# Antibody variants against a BrnT family toxin

The antibody Fv studied here covers a strand of a BrnT family toxin, together with its flanking loops, parts of nearby strands and a helix near the C-terminus. All structures are predicted, and every binding outcome is computed from them rather than measured.

Target sequence: MEFEWDNEKAVANFRKHGVRFEEASSVFGDALAITFNDPLHSVGEHRFLIFGVSHTGLLLVVSFAERGRRIRIISARKAARTERKIYEEDQTH

Starting design: VH: QVQLVQSGAEVKKPGASVKVSCKAFGYGSSLISVHWVRQAPGQGLEWVGWINFFFDEIRYAQKFQGRVTMTRDTSISTAYMELSRLRSDDTAVYYCARGQRGIHRDILAYWGQGTMVTVSS VL: DIQMTQSPSSVSASVGDRVTIACQASQSISNYLNWYQQRPGKAPQLLIYKASNLYSGVPSRFSGSGSGTDFTLTINSLQPEDFATYYCQQDYNIPTTFGGGTKLEIK

Predicted starting complex, target first:
Amino acid sequence: MEFEWDNEKAVANFRKHGVRFEEASSVFGDALAITFNDPLHSVGEHRFLIFGVSHTGLLLVVSFAERGRRIRIISARKAARTERKIYEEDQTH
Amino acid sequence: QVQLVQSGAEVKKPGASVKVSCKAFGYGSSLISVHWVRQAPGQGLEWVGWINFFFDEIRYAQKFQGRVTMTRDTSISTAYMELSRLRSDDTAVYYCARGQRGIHRDILAYWGQGTMVTVSS
Amino acid sequence: DIQMTQSPSSVSASVGDRVTIACQASQSISNYLNWYQQRPGKAPQLLIYKASNLYSGVPSRFSGSGSGTDFTLTINSLQPEDFATYYCQQDYNIPTTFGGGTKLEIK
Repeated sequence: MEFEWDNEKAVANFRKHGVRFEEASSVFGDALAITFNDPLHSVGEHRFLIFGVSHTGLLLVVSFAERGRRIRIISARKAARTERKIYEEDQTH
Repeated sequence: QVQLVQSGAEVKKPGASVKVSCKAFGYGSSLISVHWVRQAPGQGLEWVGWINFFFDEIRYAQKFQGRVTMTRDTSISTAYMELSRLRSDDTAVYYCARGQRGIHRDILAYWGQGTMVTVSS
Repeated sequence: DIQMTQSPSSVSASVGDRVTIACQASQSISNYLNWYQQRPGKAPQLLIYKASNLYSGVPSRFSGSGSGTDFTLTINSLQPEDFATYYCQQDYNIPTTFGGGTKLEIK
């Protein structure tokens, strides 16, 4: 799986959210990640959201688009407490 | 494995409302995102709407806009679809459906058994 | 909204036959195309997701292909349990939309 992103967006995202896109890309390795269509997608670029755990154990929400076999990362943030509860409930009984 | 169990069949008069429930059971059963799909007798599948409780996003098919409300009660792992101002062409089986965790996109891996709603005078 | 057109609307076939069902999208949907089987009186069941991925527990005689606007479901060596209605569905955009269905009948 190959990743790409706009470097200026990566810098802005880190400044705003404290999440590097390198770490965001590791969420795609979470076998239990939840993926949705992004309801605010743009013309010419279809967007998705993935909700999952990074390689460092952070629960992230990542916006992305698919470009052939490549994944374009658009934004990433840490999950809120309410979102974490949803993820944890879905994991355990 | 997830199992979706829906409420029983309903018979309604035109102008009434119906509320269909969809209760999730099993590992990974939280109702983070739920689709509702209906099927009139002898007809194809028609998407009614989608609710994503994680992002607080709700979308309804335009023909149902203003008549449908989708909600959930997380304490009992149950989603609801309420359809108001019923008319005879709302007669259909109503399904809830959701994706399987780990499968990319909202791919409808799990379906409820369906709830028949009959609207007749 | 993305329109999904299935063809044929019905097909008659015999056990052991190879059947193909076509699905066409009104615009490119990449590979975001899923196939469902529905037996009479039952809920739909997922067969194929992302155009070509076989869902868990689905027999290998089912296969999917295509990308962009044109997609095909193939059933090799039909079995008695395969006589059902088949639907394609795009999950590229909201609202997600279904094809009109293809009824597969015993000849």

Numbering is sequential along each chain. Binder residues are marked heavy or light, and all others belong to the target. Each variant is made from and compared with the best design so far, initially the starting design. Replacements carry forward only where stated.

## Variant 1

Q: Heavy S33 touches target F36, and heavy G102 hydrogen-bonds to A33, backbone to backbone. Say we introduce heavy S33N+G102P. Gain, loss or no real change in predicted binding?

A: A large loss. No reliable pose emerges. Proline lacks a backbone NH and may disrupt the pairing, though either replacement could be responsible.

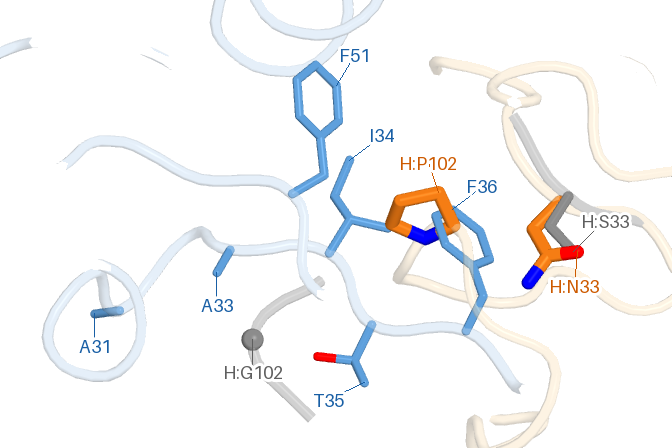
Heavy S33N+G102P is overlaid on the earlier pose near target A33 and F36, with old side chains gray, new ones orange and target residues blue. Only one of the repeated predictions is pictured each time, with dashes for its possible hydrogen bonds; the text counts only contacts that most of the models share.

## Variant 2

Q: Heavy W50 grazes target N37 and P39, heavy F54 contacts F36, F51, V61 and E83, and heavy D106 meets F36. Is heavy W50L+F54K+D106Y predicted to bind more strongly?

A: No, far weaker. The binder cannot be placed with confidence. Burying lysine's charge in a largely hydrophobic patch is one plausible cause.

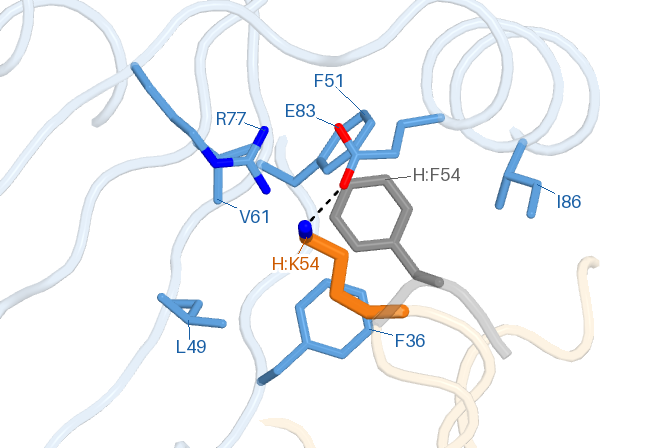
Heavy F54K is shown with target F36, F51, V61 and E83.

## Variant 3

Q: Heavy D106 touches target F36, while light Y32 lies against F48 and hydrogen-bonds to E66. What is the predicted effect of heavy D106S + light Y32D?

A: Strongly negative. There is no dependable pose to inspect, but the new aspartate may be repelled by E66 and cover F48 poorly.

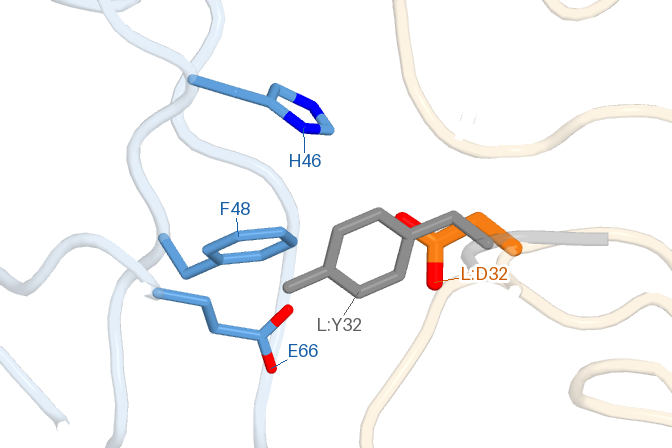
Light Y32D is shown with target H46, F48 and E66.

## Variant 4

Q: Heavy F54 sits in the patch around target F36, and heavy R105 touches F48 and forms a salt bridge with E66. Is heavy F54I+R105D expected to bind more tightly?

A: Yes, more tightly, and both replacements carry forward. Heavy I54 trades V61 for I86. Heavy D105 gives up the arginine's contacts but touches F36 and pairs with the T35 backbone, which may outweigh the lost salt bridge.

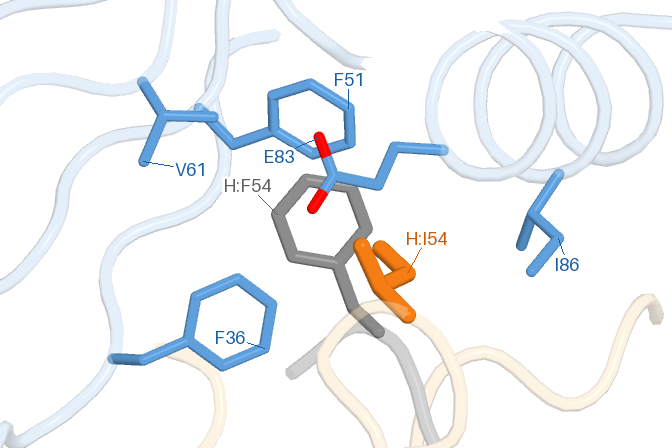
Heavy F54I is shown with target F36, F51, V61 and I86.

## Variant 5

Q: Heavy I54 reaches target I86, heavy G99 has no steady contact, and heavy D105 pairs with T35. Does heavy I54L+G99N+D105P cost any predicted binding?

A: Yes, it weakens. Heavy L54 loses I86, and heavy N99 finds no steady partner. Heavy P105 touches T35 and F36 but loses the backbone bond, probably because proline cannot donate one.

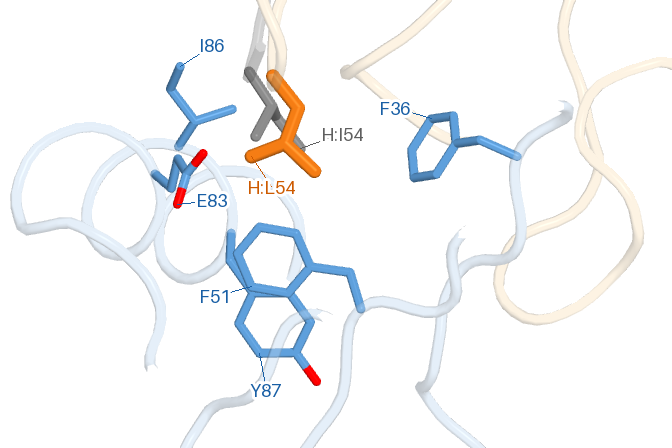
Heavy I54L is shown with target F36, F51 and I86.

## Variant 6

Q: Heavy I103 brushes target A33 and T35, while heavy D105 pairs with T35 and touches F36. Suppose we make heavy I103L+D105A. Predicted gain, loss or no real change?

A: A gain, and both carry forward. Heavy L103 still makes only glancing contact, heavy A105 keeps the aspartate's interactions, and heavy H104 gains a hydrogen bond to N37. The backbone pairing apparently needs no charged side chain.

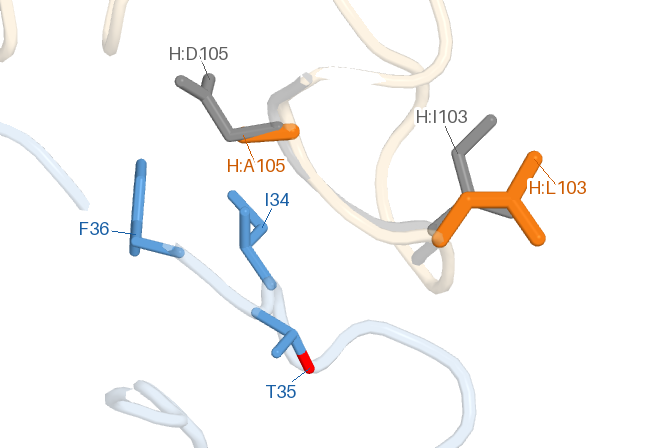
Heavy I103L+D105A is shown with target I34, T35 and F36.

## Variant 7

Q: Heavy I32 contacts target I34, F36 and D90. Heavy R101 hydrogen-bonds to L32 and Y87 and forms a salt bridge with D90, while heavy L103 skims A33 through T35. How does heavy I32F+R101Y+L103Q affect modelled binding?

A: Positively, and all three carry forward. Heavy F32 covers I34 and F36, while heavy Y101 lies against L32 and I34 and hydrogen-bonds to D90. Heavy Q103 adds backbone pairing with T35. Aromatic packing and the added pairing may both help.

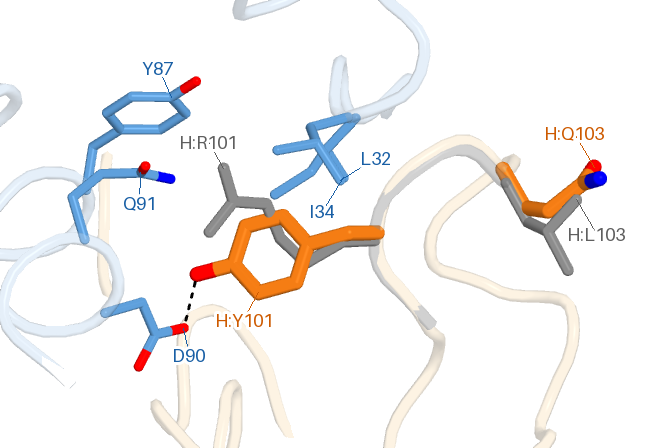
Heavy R101Y+L103Q is shown with target L32, I34, Y87 and D90.

## Variant 8

Q: Heavy I54 nestles among target F36, F51, E83 and I86, and light N93 hydrogen-bonds to H46. Is heavy I54W + light N93V a stronger predicted binder?

A: No, weaker. Tryptophan additionally reaches I34, while valine touches H46 without the hydrogen bond. Crowding or the missing bond could outweigh the extra contact.

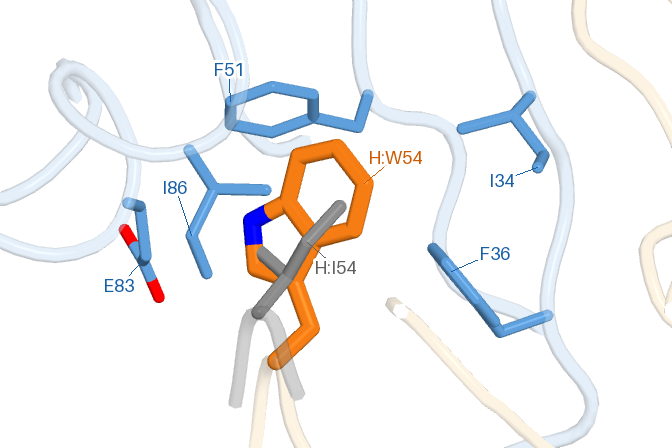
Heavy I54W is shown with target I34, F36, F51 and I86.

## Variant 9

Q: Starting from those same contacts, does heavy I54V + light N93Q cost any predicted binding?

A: No, it holds about level, and the best design so far stays. Valine keeps isoleucine's partners, and glutamine still hydrogen-bonds to H46. Both seem to conserve the relevant chemistry.

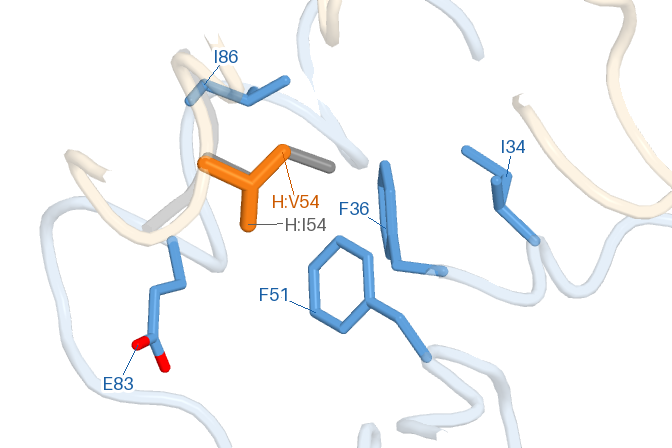
Heavy I54V is shown with target F36, F51, E83 and I86.

## Variant 10

Q: Heavy G102 pairs with the backbone of target A33, and light I94 grazes N37. Say we build heavy G102V + light I94L. Predicted gain, loss or no real change?

A: A large loss. Light L94 reaches P39, but heavy V102 loses the A33 bond. The loop may need a backbone shape that glycine adopts more easily.

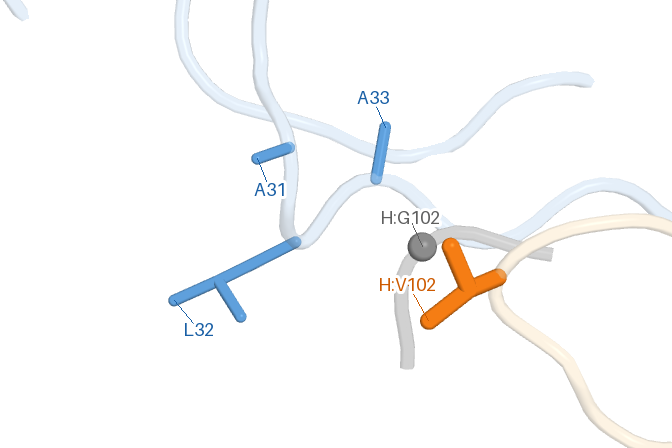
Heavy G102V is shown with target A31, L32 and A33.

## Variant 11

Q: Heavy H104 touches target T35 and F48 and hydrogen-bonds to N37, while heavy A105 pairs with T35 and meets F36. What is the computed effect of heavy H104F+A105Y on binding?

A: Strongly negative. Both rings find additional contacts and the T35 pairing survives, but phenylalanine cannot keep the side-chain bond to N37. That loss, or excess bulk along the strand, may be responsible.

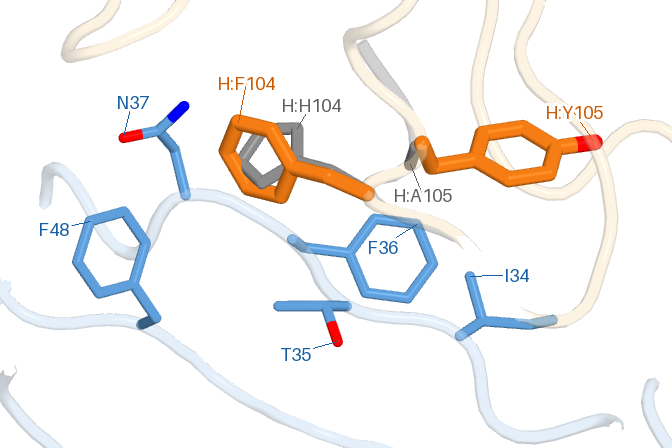
Heavy H104F+A105Y is shown with target T35, F36, N37 and F48.

## Variant 12

Q: Heavy Y101 contacts target L32, I34 and D90, and heavy A105 rests against F36. Is heavy Y101R+A105G predicted to bind more tightly?

A: No, more weakly. Arginine keeps those partners, adds Y87 and forms a salt bridge with D90. Glycine retains the T35 pairing but loses F36, suggesting that alanine's methyl group is useful.

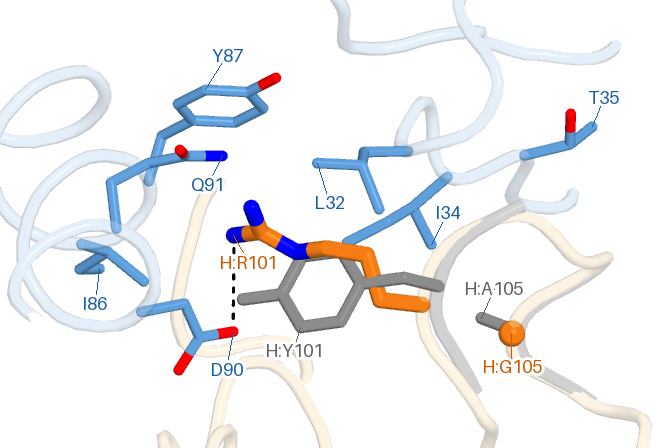
Heavy Y101R+A105G is shown with target I34, T35, Y87 and D90.

## Variant 13

Q: Heavy F53 just reaches target I86, and heavy E57 sits near the similarly charged D38. Does heavy F53H+E57I cost any expected binding?

A: Yes, it drops. Histidine still skims I86, while isoleucine removes the charge conflict and touches P39 and L40. These contacts do not explain the decline.

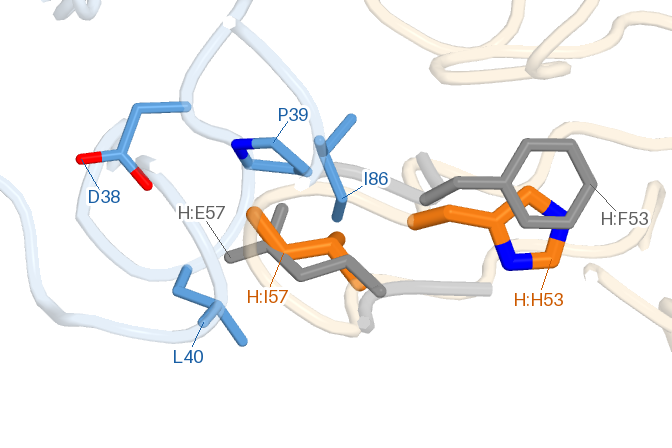
Heavy F53H+E57I is shown with target D38, P39, L40 and I86.

## Variant 14

Q: Heavy F32 covers target I34 and F36, and heavy D106 hydrogen-bonds to N37. Suppose we introduce heavy F32V+D106N. Gain, loss or no real change in modelled binding?

A: A large loss. Valine loses F36 and only brushes I34, I86 and D90. Heavy N106 keeps its bond to N37, although light D91 loses its own. Poorer packing is a likely contributor, but removing the charge may matter too.

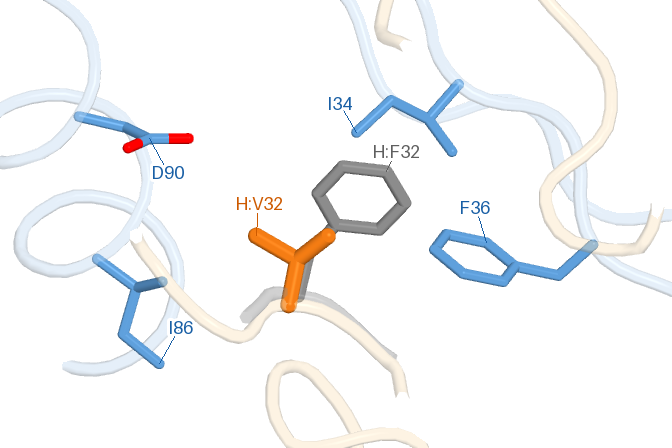
Heavy F32V is shown with target I34, F36, I86 and D90.

## Variant 15

Q: Heavy F55 contacts target F36, L49, F51, V61 and E83, while light Y32 touches F48 and hydrogen-bonds to E66. Is heavy F55Y + light Y32M a stronger predicted binder?

A: No, weaker. Heavy Y55 loses F51 and E83, and light M32 keeps only F48. The hydroxyl may suit the hydrophobic patch poorly, and losing the E66 bond may add to the cost.

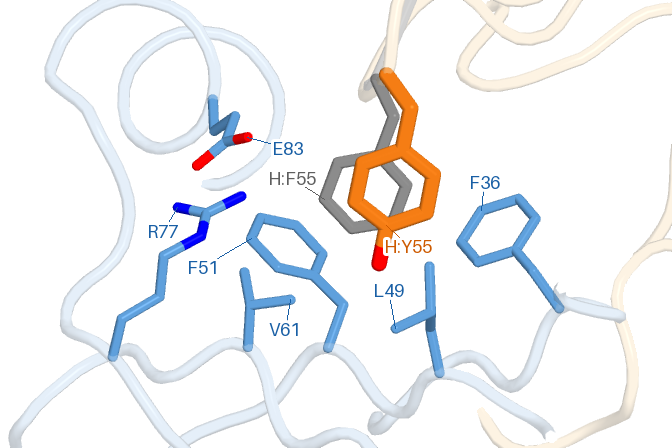
Heavy F55Y is shown with target F36, L49, F51 and V61.

## Variant 16

Q: Heavy F32 covers target I34 and F36, heavy Y101 hydrogen-bonds to D90, and light N93 to H46. What is the predicted effect of heavy F32Y+Y101R + light N93S?

A: Roughly neutral, so none carries forward. Heavy Y32 keeps the ring's contacts, heavy R101 bonds to the L32 backbone and forms a salt bridge with D90, and light S93 loses the H46 bond. Each change may be minor, or their effects may cancel.

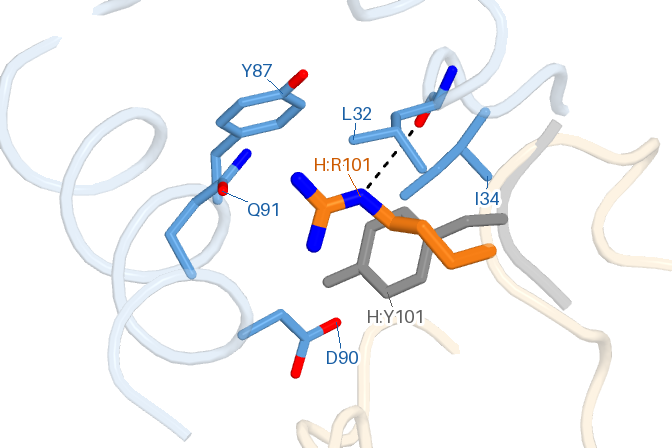
Heavy Y101R is shown with target L32, I34, Y87 and D90.

## The final design

Variant 7 is the best overall, with a confidently modelled interface and far better predicted binding than the start. It differs from the start by heavy I32F+F54I+R101Y+I103Q+R105A.

Final sequence: VH: QVQLVQSGAEVKKPGASVKVSCKAFGYGSSLFSVHWVRQAPGQGLEWVGWINFIFDEIRYAQKFQGRVTMTRDTSISTAYMELSRLRSDDTAVYYCARGQYGQHADILAYWGQGTMVTVSS VL: DIQMTQSPSSVSASVGDRVTIACQASQSISNYLNWYQQRPGKAPQLLIYKASNLYSGVPSRFSGSGSGTDFTLTINSLQPEDFATYYCQQDYNIPTTFGGGTKLEIK

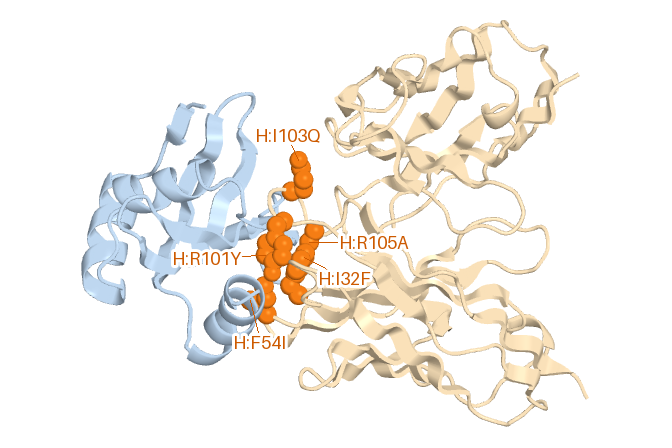
The final complex is shown with the target pale blue, the binder pale orange and side chains that differ from the start as orange spheres.

## What this target wants

Every variant combines replacements, so preferences at single positions are inferences.

Along target A33 to N37, the predictions favor backbone pairing through heavy G102, Q103 and A105. Glycine suits heavy 102 and a small side chain suits heavy 105, while heavy H104 and D106 supply hydrogen bonds to N37.

Around target F36, they favor well-fitted hydrophobic groups: an aromatic ring at heavy 32, beta-branched isoleucine or valine at heavy 54, and phenylalanine at heavy 55. Farther out, they favor polar partners: tyrosine or possibly arginine at heavy 101 for D90, tyrosine at light 32 for E66, and, less strictly, an amide at light 93 for H46.

The predictions argue against proline in the pairing segment, lysine or tryptophan at heavy 54, large rings at heavy 104 and 105 together, a small side chain at heavy 32, and replacing heavy G102 or D106.